The target is a restriction system protein, an Mrr-like N-terminal domain-containing protein from Alphaproteobacteria; the sequence may be one domain of it. The binder is a nanobody, and both chains are numbered sequentially along the sequences shown.

Target sequence: MALRDDLVPIVRDGLKALGGSATIKELAKHIYIHHEKALKASGDDYYIWQYEMRWAAQQLVDRGELTKKPRGTWRLL

Starting nanobody: QVQLQESGGGLVQPGGSLRLSCAASGSISSIYSMGWYRQPPGKQREWVATITSSGVIFYADSVKGRFAISRDNAKNTVYLQMNDLKPEDTAVYYCNAYLRRRDSWGQGTQVTVSS

Structure prediction before any mutation:
Amino acid sequence: MALRDDLVPIVRDGLKALGGSATIKELAKHIYIHHEKALKASGDDYYIWQYEMRWAAQQLVDRGELTKKPRGTWRLL
Amino acid sequence: QVQLQESGGGLVQPGGSLRLSCAASGSISSIYSMGWYRQPPGKQREWVATITSSGVIFYADSVKGRFAISRDNAKNTVYLQMNDLKPEDTAVYYCNAYLRRRDSWGQGTQVTVSS
Repeated sequence: MALRDDLVPIVRDGLKALGGSATIKELAKHIYIHHEKALKASGDDYYIWQYEMRWAAQQLVDRGELTKKPRGTWRLL
Repeated sequence: QVQLQESGGGLVQPGGSLRLSCAASGSISSIYSMGWYRQPPGKQREWVATITSSGVIFYADSVKGRFAISRDNAKNTVYLQMNDLKPEDTAVYYCNAYLRRRDSWGQGTQVTVSS
């Protein structure tokens, strides 16, 4: 499973761990601090993992599980 | 398309341990993640822990350091090892499978922590 696919549940459950909403920066920091080893295991995709995180967030939006409003904050619905 | 069967609940004294199991069958290759939720008496269901198909793990703050989620891919089974159990851990525990379009849920297993 590609890094972007893995990031779908990682974004969802990272936000749950942060109380259901976070800024993009807060979420990225949380994922990096707690799961750096897993991100590095993805190989060269590690270097673009934050772009892949944004793609994953859009999948959650398309499922009706996430809102990106207000700008700069992701919130589970 | 994904069926989940929980087991391992029961009655335990404070400070005790239990291990919950959740066996998945059906279209298991489509699962993004599996996890555990719980519903305490008179309260809403709350998230406990998740393990992704790649092995990334998350915990709710209330169980971190006491509970451990793991997976046996050969058996398509996810476990929740619950240590240092407290009365506030009393709940029905539900297994969850997170798929692209929907969640799948088990029937639940009762965990009761009481002296």

The site lies mostly on helices of the target, with M1 and E65 in loops. It mixes greasy residues (L3, V8, P9, I10, A38, L60) with acidic ones (D5, D6, D13, E65) and basic ones (R12, K16, R63), and H35, S42 and G14 sit among them. In the starting model, the nanobody's CDR1 covers the target's M1, V8 and P9, its CDR2 reaches I10, D13 and H35, and its CDR3 lies over R12, R63 and E65. Nothing here is measured: the structures and every effect on binding come from a model's predictions, not from an assay.

Each round makes one mutation in the best design so far, the incumbent.

Q: S54 is a small polar CDR2 residue of the nanobody, only just within reach of the target's D6. What does S54E do to the starting design?

A: It is expected to hurt, and by a large margin, so the starting design remains the incumbent. The old serine makes little contact. With glutamate, the model no longer settles on a trustworthy placement, so there are no new contacts to read. A likely reason is charge: glutamate brings a negative charge near D6, which is also negative.

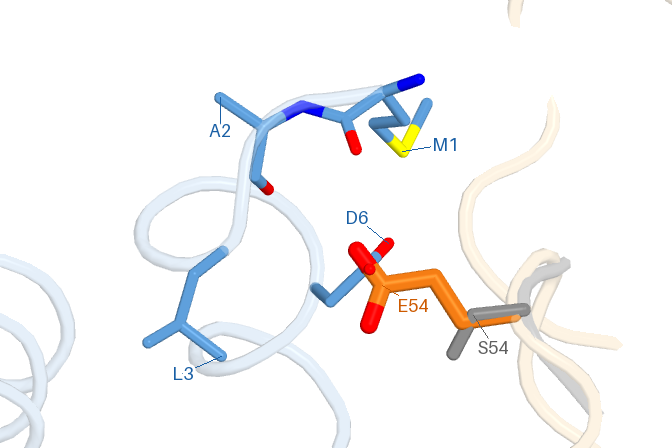
Close-up of S54E laid onto the earlier design's pose, with the old side chain gray, the new one orange and the target's M1, A2, L3 and D6 blue. Each close-up shows one of several predicted models, with close polar atoms joined by dashes; the text counts only contacts that most of the models share.

Q: Y59 sits at the end of CDR2, at the margin of the interface, with slight contact to the target's A17. How does Y59L fare?

A: A predicted loss, plain but not among the most severe; the incumbent stands. The tyrosine touches the target so little that its contacts cannot account for the drop. The variant's placement is too uncertain to show what leucine does instead. The cause stays open.

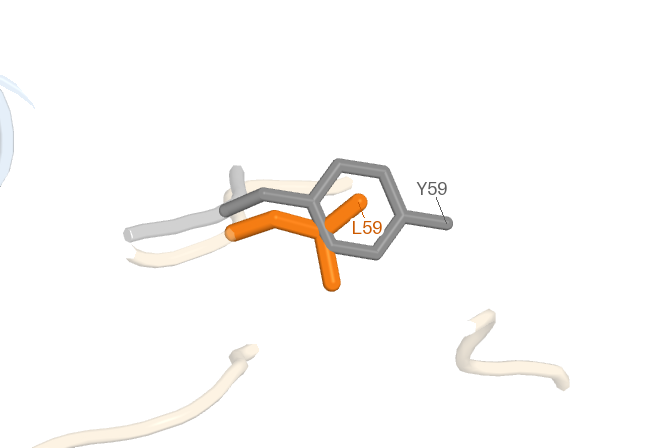
Close-up of Y59L, with no target residue close enough to be drawn.

Q: Y32, in CDR1, lies against the target's M1, V8 and P9. What happens with Y32R?

A: Predicted binding is much weaker, and the incumbent is unchanged. Tyrosine's ring covers a largely greasy patch. Arginine is long enough to reach it but is charged and has no aromatic ring, which probably suits V8 and P9 poorly. The model offers no dependable pose for the variant, so the new contacts are unknown.

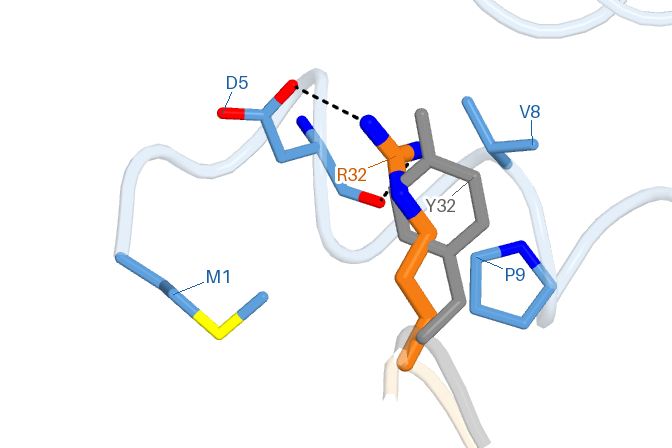
Close-up of Y32R, with the target's M1, D5, V8 and P9.

Q: At the same CDR1 position, Y32T swaps the ring for a small, uncharged side chain. Does that suit the target's M1, V8 and P9 better?

A: No: this mutation too is computed to be strongly unfavorable, and Y32 stays in the incumbent. Threonine avoids the charge of arginine but gives up the ring and most of the size. Since both replacements lack an aromatic group, its loss is a reasonable common explanation. Here again the modelled placement is too uncertain to reveal new contacts.

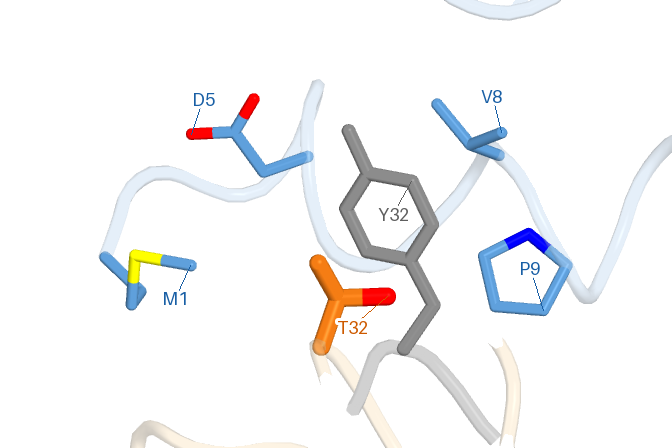
Close-up of Y32T, with the target's M1, D5, V8 and P9.

Q: R101 is in CDR3, with only marginal contact to the target's R63. What is the effect of R101P?

A: A large predicted loss, so R101 is kept in the incumbent. Very little contact is at stake in the old side chain, and the variant has no reliable pose to compare. The contacts therefore do not explain the size of the drop.

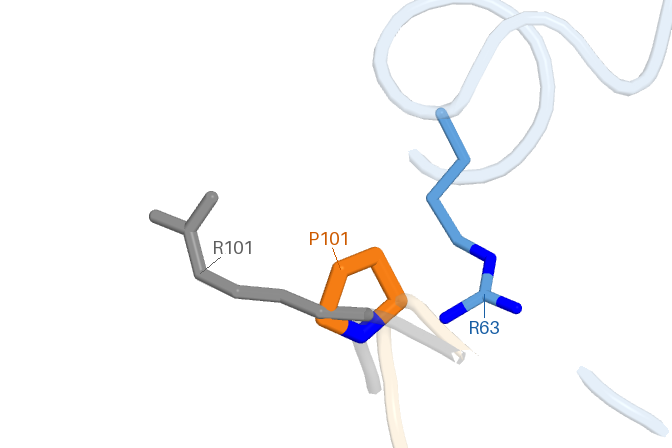
Close-up of R101P laid onto the earlier design's pose, with the target's R63.

Q: Its neighbor in CDR3, R102, also grazes the target's R63. What does R102G do?

A: It is expected to help, and R102G is carried forward in the new incumbent. Glycine still lies near R63, with equally slight contact. Elsewhere, the nanobody's D103 loses its salt bridge with R63, which by itself would look like a cost. One possible reason for the net gain is that two positive charges, R102 and R63, no longer sit close together.

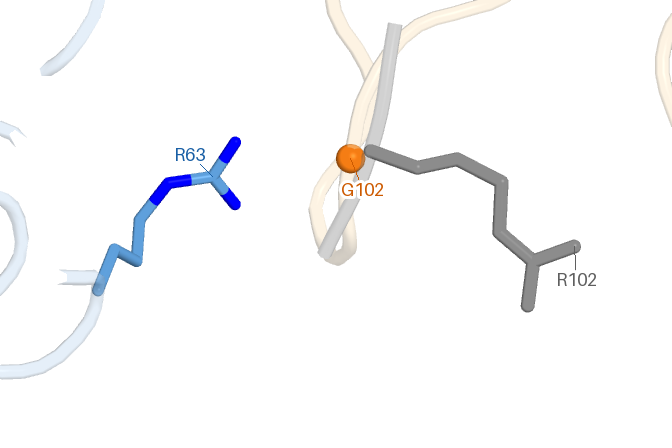
Close-up of R102G, with the target's R63.

Q: The incumbent now carries R102G. In CDR2, V56 packs against the target's I10 and H35. What follows from V56I, which makes a greasy side chain slightly larger?

A: Predicted binding is far weaker, and valine stays. The old contacts suit a greasy residue, and isoleucine is greasy too, so polarity is not the issue. The added size may be more than this spot tolerates. That is tentative, because the model finds no convincing placement for the variant.

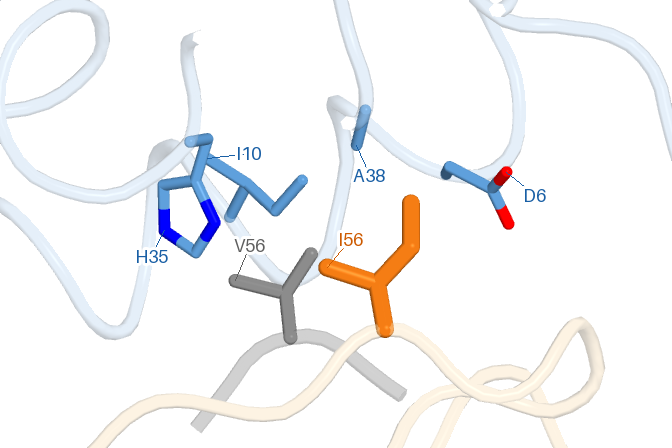
Close-up of V56I, with the target's D6, I10, H35 and A38.

Q: Back in CDR1, the incumbent's Y32 packs on the target's V8 and P9. What does Y32W, a larger aromatic, do there?

A: This round brings a predicted gain, and Y32W joins R102G in the incumbent. Tryptophan keeps the contacts with V8 and P9 and adds packing on the target's R63. The result fits the earlier rounds at this position: the ring is retained, and its broader surface probably covers more of the target.

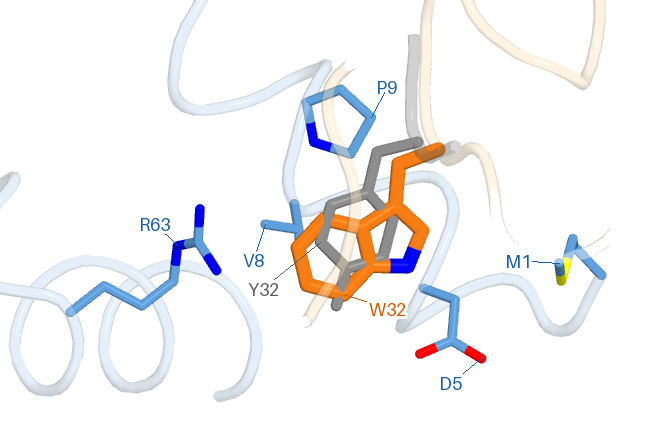
Close-up of Y32W, with the target's M1, D5, V8, P9 and R63.

Q: With W32 and G102 in place, the surroundings of V56 may have shifted. How does V56I fare on this incumbent?

A: It is computed to be highly unfavorable, and V56 is retained. This time the pose can be read: isoleucine keeps I10 and H35 and adds the target's A38. Yet the nanobody's F58 loses its packing on G14, and D103 comes near E65, a residue of like charge. The extra bulk may disturb its surroundings more than the new contact repays.

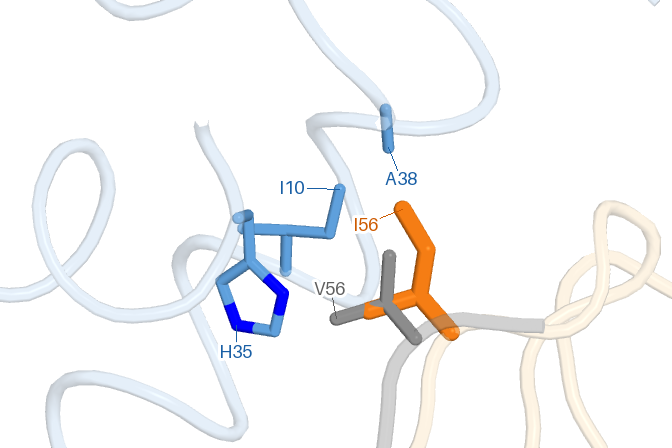
Close-up of V56I on the incumbent with W32, with the target's I10, H35 and A38.

Q: I57, next in CDR2, has only a slight contact with the target's H35. What does I57P do?

A: A large loss is predicted, leaving the incumbent as it is. Proline has the same marginal contact with H35 that isoleucine had, and no other contact change is seen. The interface contacts simply do not explain this result.

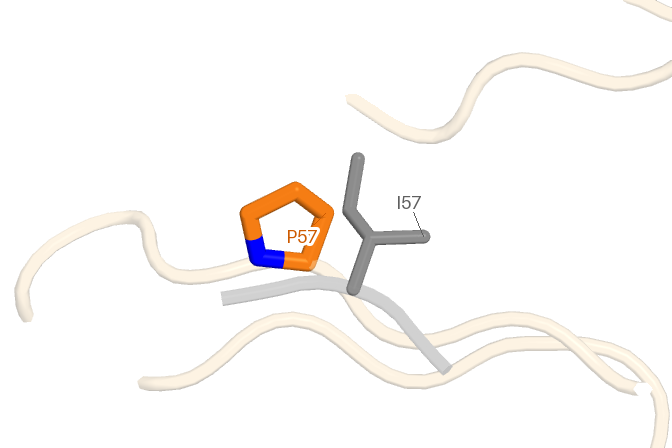
Close-up of I57P, with no target residue close enough to be drawn.

Q: S54 in CDR2 still only grazes the target's D6. What does S54M, a longer and uncharged side chain, do?

A: Predicted binding is stronger, and S54M is added to W32 and G102 in the incumbent. Where serine makes little contact, methionine packs on the target's L3, D6 and S42, and its backbone hydrogen-bonds to D6. Nearby, T52 gains packing on D6 and a hydrogen bond to it, while W47 gains packing on D13. Methionine's length and lack of charge plausibly suit this spot, whereas glutamate would bring a negative charge toward D6.

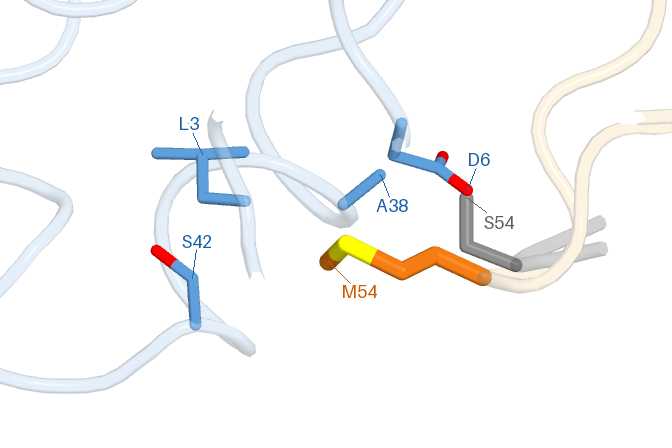
Close-up of S54M, with the target's L3, D6, A38 and S42.

Q: The incumbent now has M54 close by in CDR2. What does V56I do in this setting?

A: It is still expected to hurt badly, so valine remains. Isoleucine again keeps I10 and H35 and gains the target's A38, with no other contact change. More contact does not bring a better prediction here. Across all three backgrounds, the simplest guess is that the position has little room for a larger side chain.

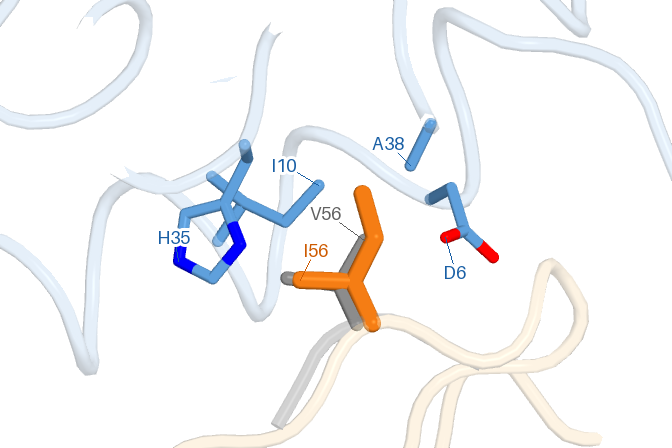
Close-up of V56I on the incumbent with M54, with the target's D6, I10, H35 and A38.

Q: F58 is a CDR2 aromatic that packs on the target's I10, D13, G14 and H35. What is the consequence of F58V?

A: A large predicted loss; the incumbent keeps F58. Valine holds on to D13 alone, giving up I10, G14 and H35. M54 also loses its packing on S42, while G102 gains a backbone hydrogen bond to R63. The likeliest reason is size: valine is too small to cover what the phenylalanine ring covers.

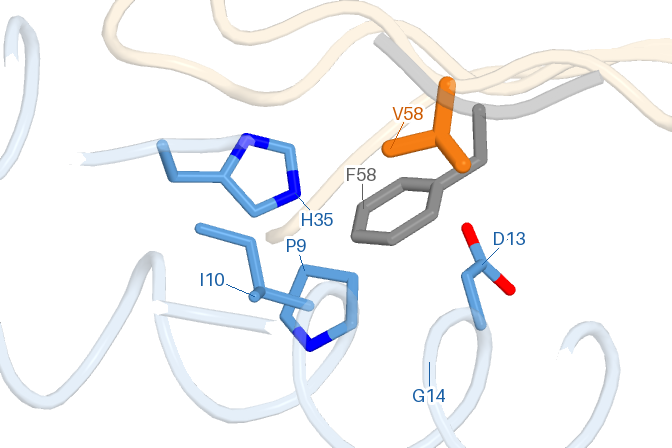
Close-up of F58V, with the target's P9, I10, D13, G14 and H35.

Q: R101 in CDR3 still sits at the edge of the target's R63. What does R101S do?

A: Essentially nothing, by prediction, and the incumbent is not replaced. Serine has the same slight contact with R63. Around it, D103 trades its salt bridge with R63 for one with R12, W47 shifts its packing from D13 to A17, and M54 loses S42. These changes seem to balance out. The arginine side chain thus appears dispensable, which suggests that the trouble with R101P came from proline itself.

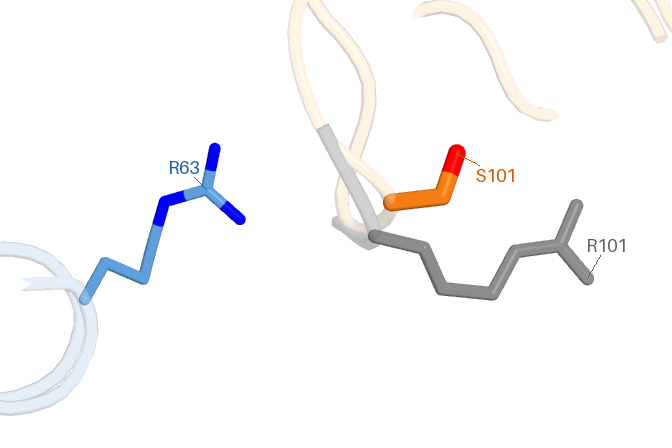
Close-up of R101S, with the target's R63.

Q: T52, in CDR2, packs on the target's D6 and P9 and hydrogen-bonds to D6. What happens with T52H?

A: The mutation is computed to be strongly unfavorable, and threonine stays. Histidine keeps P9 and gains I10 and D13, including a hydrogen bond to D13, but it gives up D6. Other contacts shift as well: W32 loses D5, S33 loses P9, and W47 exchanges D13 for A17, while Y98 gains a hydrogen bond to R63 and D103 a salt bridge with R12. Histidine's larger size may be what upsets this arrangement.

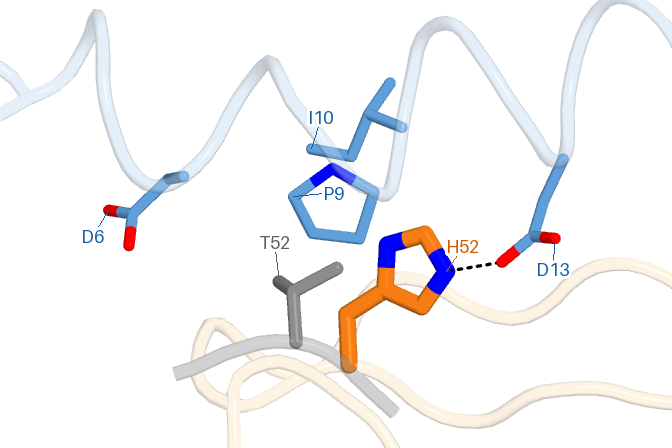
Close-up of T52H, with the target's D6, P9, I10 and D13.

Q: L99 in CDR3 meets the target through a backbone hydrogen bond to R63. What does L99D change?

A: Predicted binding is about the same, so the incumbent holds. The backbone bond to R63 survives, which probably explains why the side chain matters so little. D103 swaps its salt bridge from R63 to R12, W47 moves from D13 to A17, and S53 gains a hydrogen bond to D6.

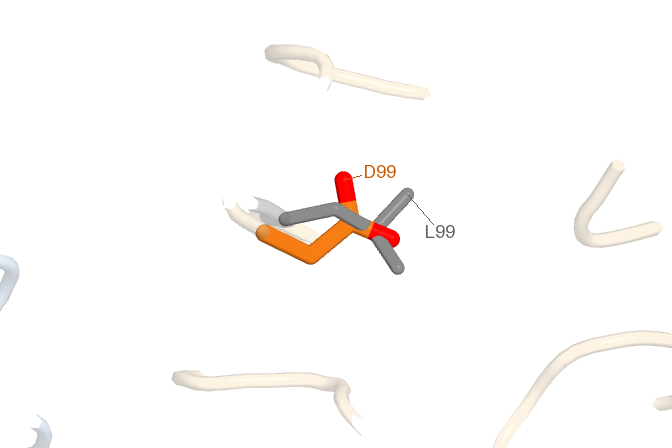
Close-up of L99D, with no target residue close enough to be drawn.

Q: T50, in CDR2, both packs on the target's D13 and hydrogen-bonds to it. Can asparagine take over, as T50N?

A: Not according to the model, which gives a large predicted loss; T50 is kept. Asparagine retains the hydrogen bond to D13 but not the packing, and W47 also loses its packing on D13. Y98 gains a hydrogen bond to R63, without rescuing the prediction. Asparagine is larger and more polar than threonine, which may suit this snug contact less well.

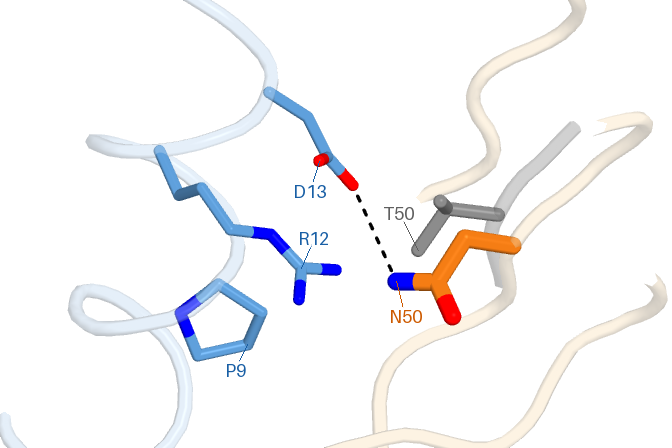
Close-up of T50N, with the target's P9, R12 and D13.

Q: S29 is a CDR1 residue at the rim, with slight contact to the target's M1. What does S29V do?

A: No real change is expected, and the incumbent stays as it is. Valine touches M1 as lightly as serine did, and no other contact shifts. With so little at stake at this position, a neutral result is unsurprising.

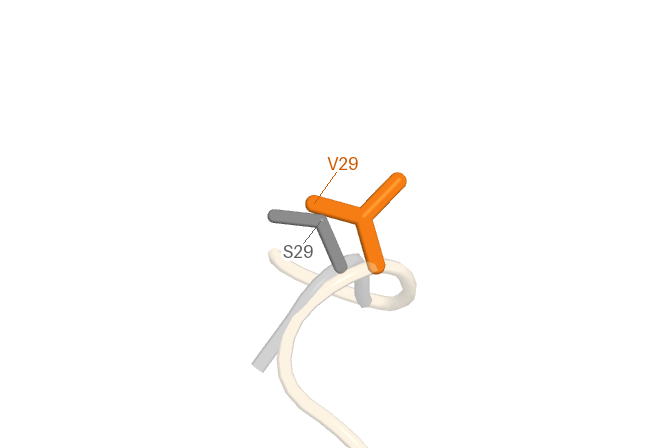
Close-up of S29V, with no target residue close enough to be drawn.

The best design therefore carries Y32W, S54M and R102G, and its predicted binding is far stronger than that of the starting nanobody. The interface is modelled with confidence.

Final nanobody: QVQLQESGGGLVQPGGSLRLSCAASGSISSIWSMGWYRQPPGKQREWVATITSMGVIFYADSVKGRFAISRDNAKNTVYLQMNDLKPEDTAVYYCNAYLRRGDSWGQGTQVTVSS

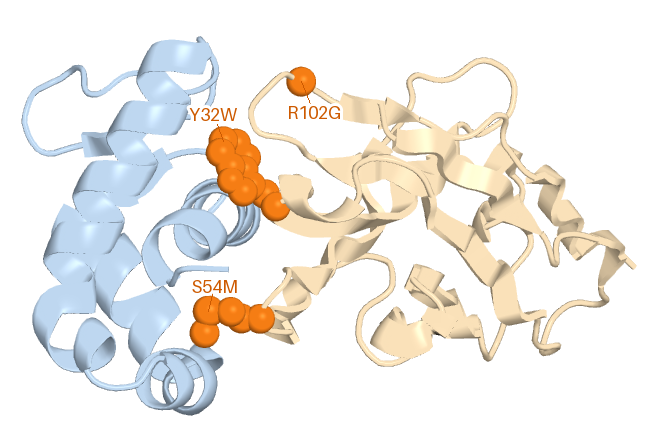
The whole final complex, with the target pale blue, the binder pale orange and the side chains that differ from the start shown as orange spheres.

Q: What does this target want from a binder?

A: The predictions favor a broad aromatic at position 32 in CDR1, where W32 packs on the target's D5, V8, P9 and R63; arginine and threonine both fare badly there. In CDR2, they favor a long, uncharged side chain at 54, which can lie along L3, D6 and S42, and they disfavor a negative charge beside D6.

The rest of CDR2 is best left alone. T50 and T52 are compact residues that hold D13 and D6, and the larger replacements tried are predicted to cost a lot, even when a hydrogen bond to D13 is present. V56 fits against I10 and H35, and isoleucine is disfavored on every background tried. F58 needs its ring to span I10, D13, G14 and H35. Proline at 57 and leucine at 59 are also disfavored, for reasons the contacts do not show.

In CDR3, glycine at 102 is favored near R63, perhaps because it removes a like charge. Positions 99 and 101 tolerate the polar changes tried, L99D and R101S, but proline at 101 is best avoided. Y98, R100 and D103 also touch the target's charged residues in the final model, but none of them was varied, so their importance is inferred from contacts alone. The broader lesson is that added contact is no guarantee of a better prediction: it accompanies the gains at 32 and 54, but not the losses at 56.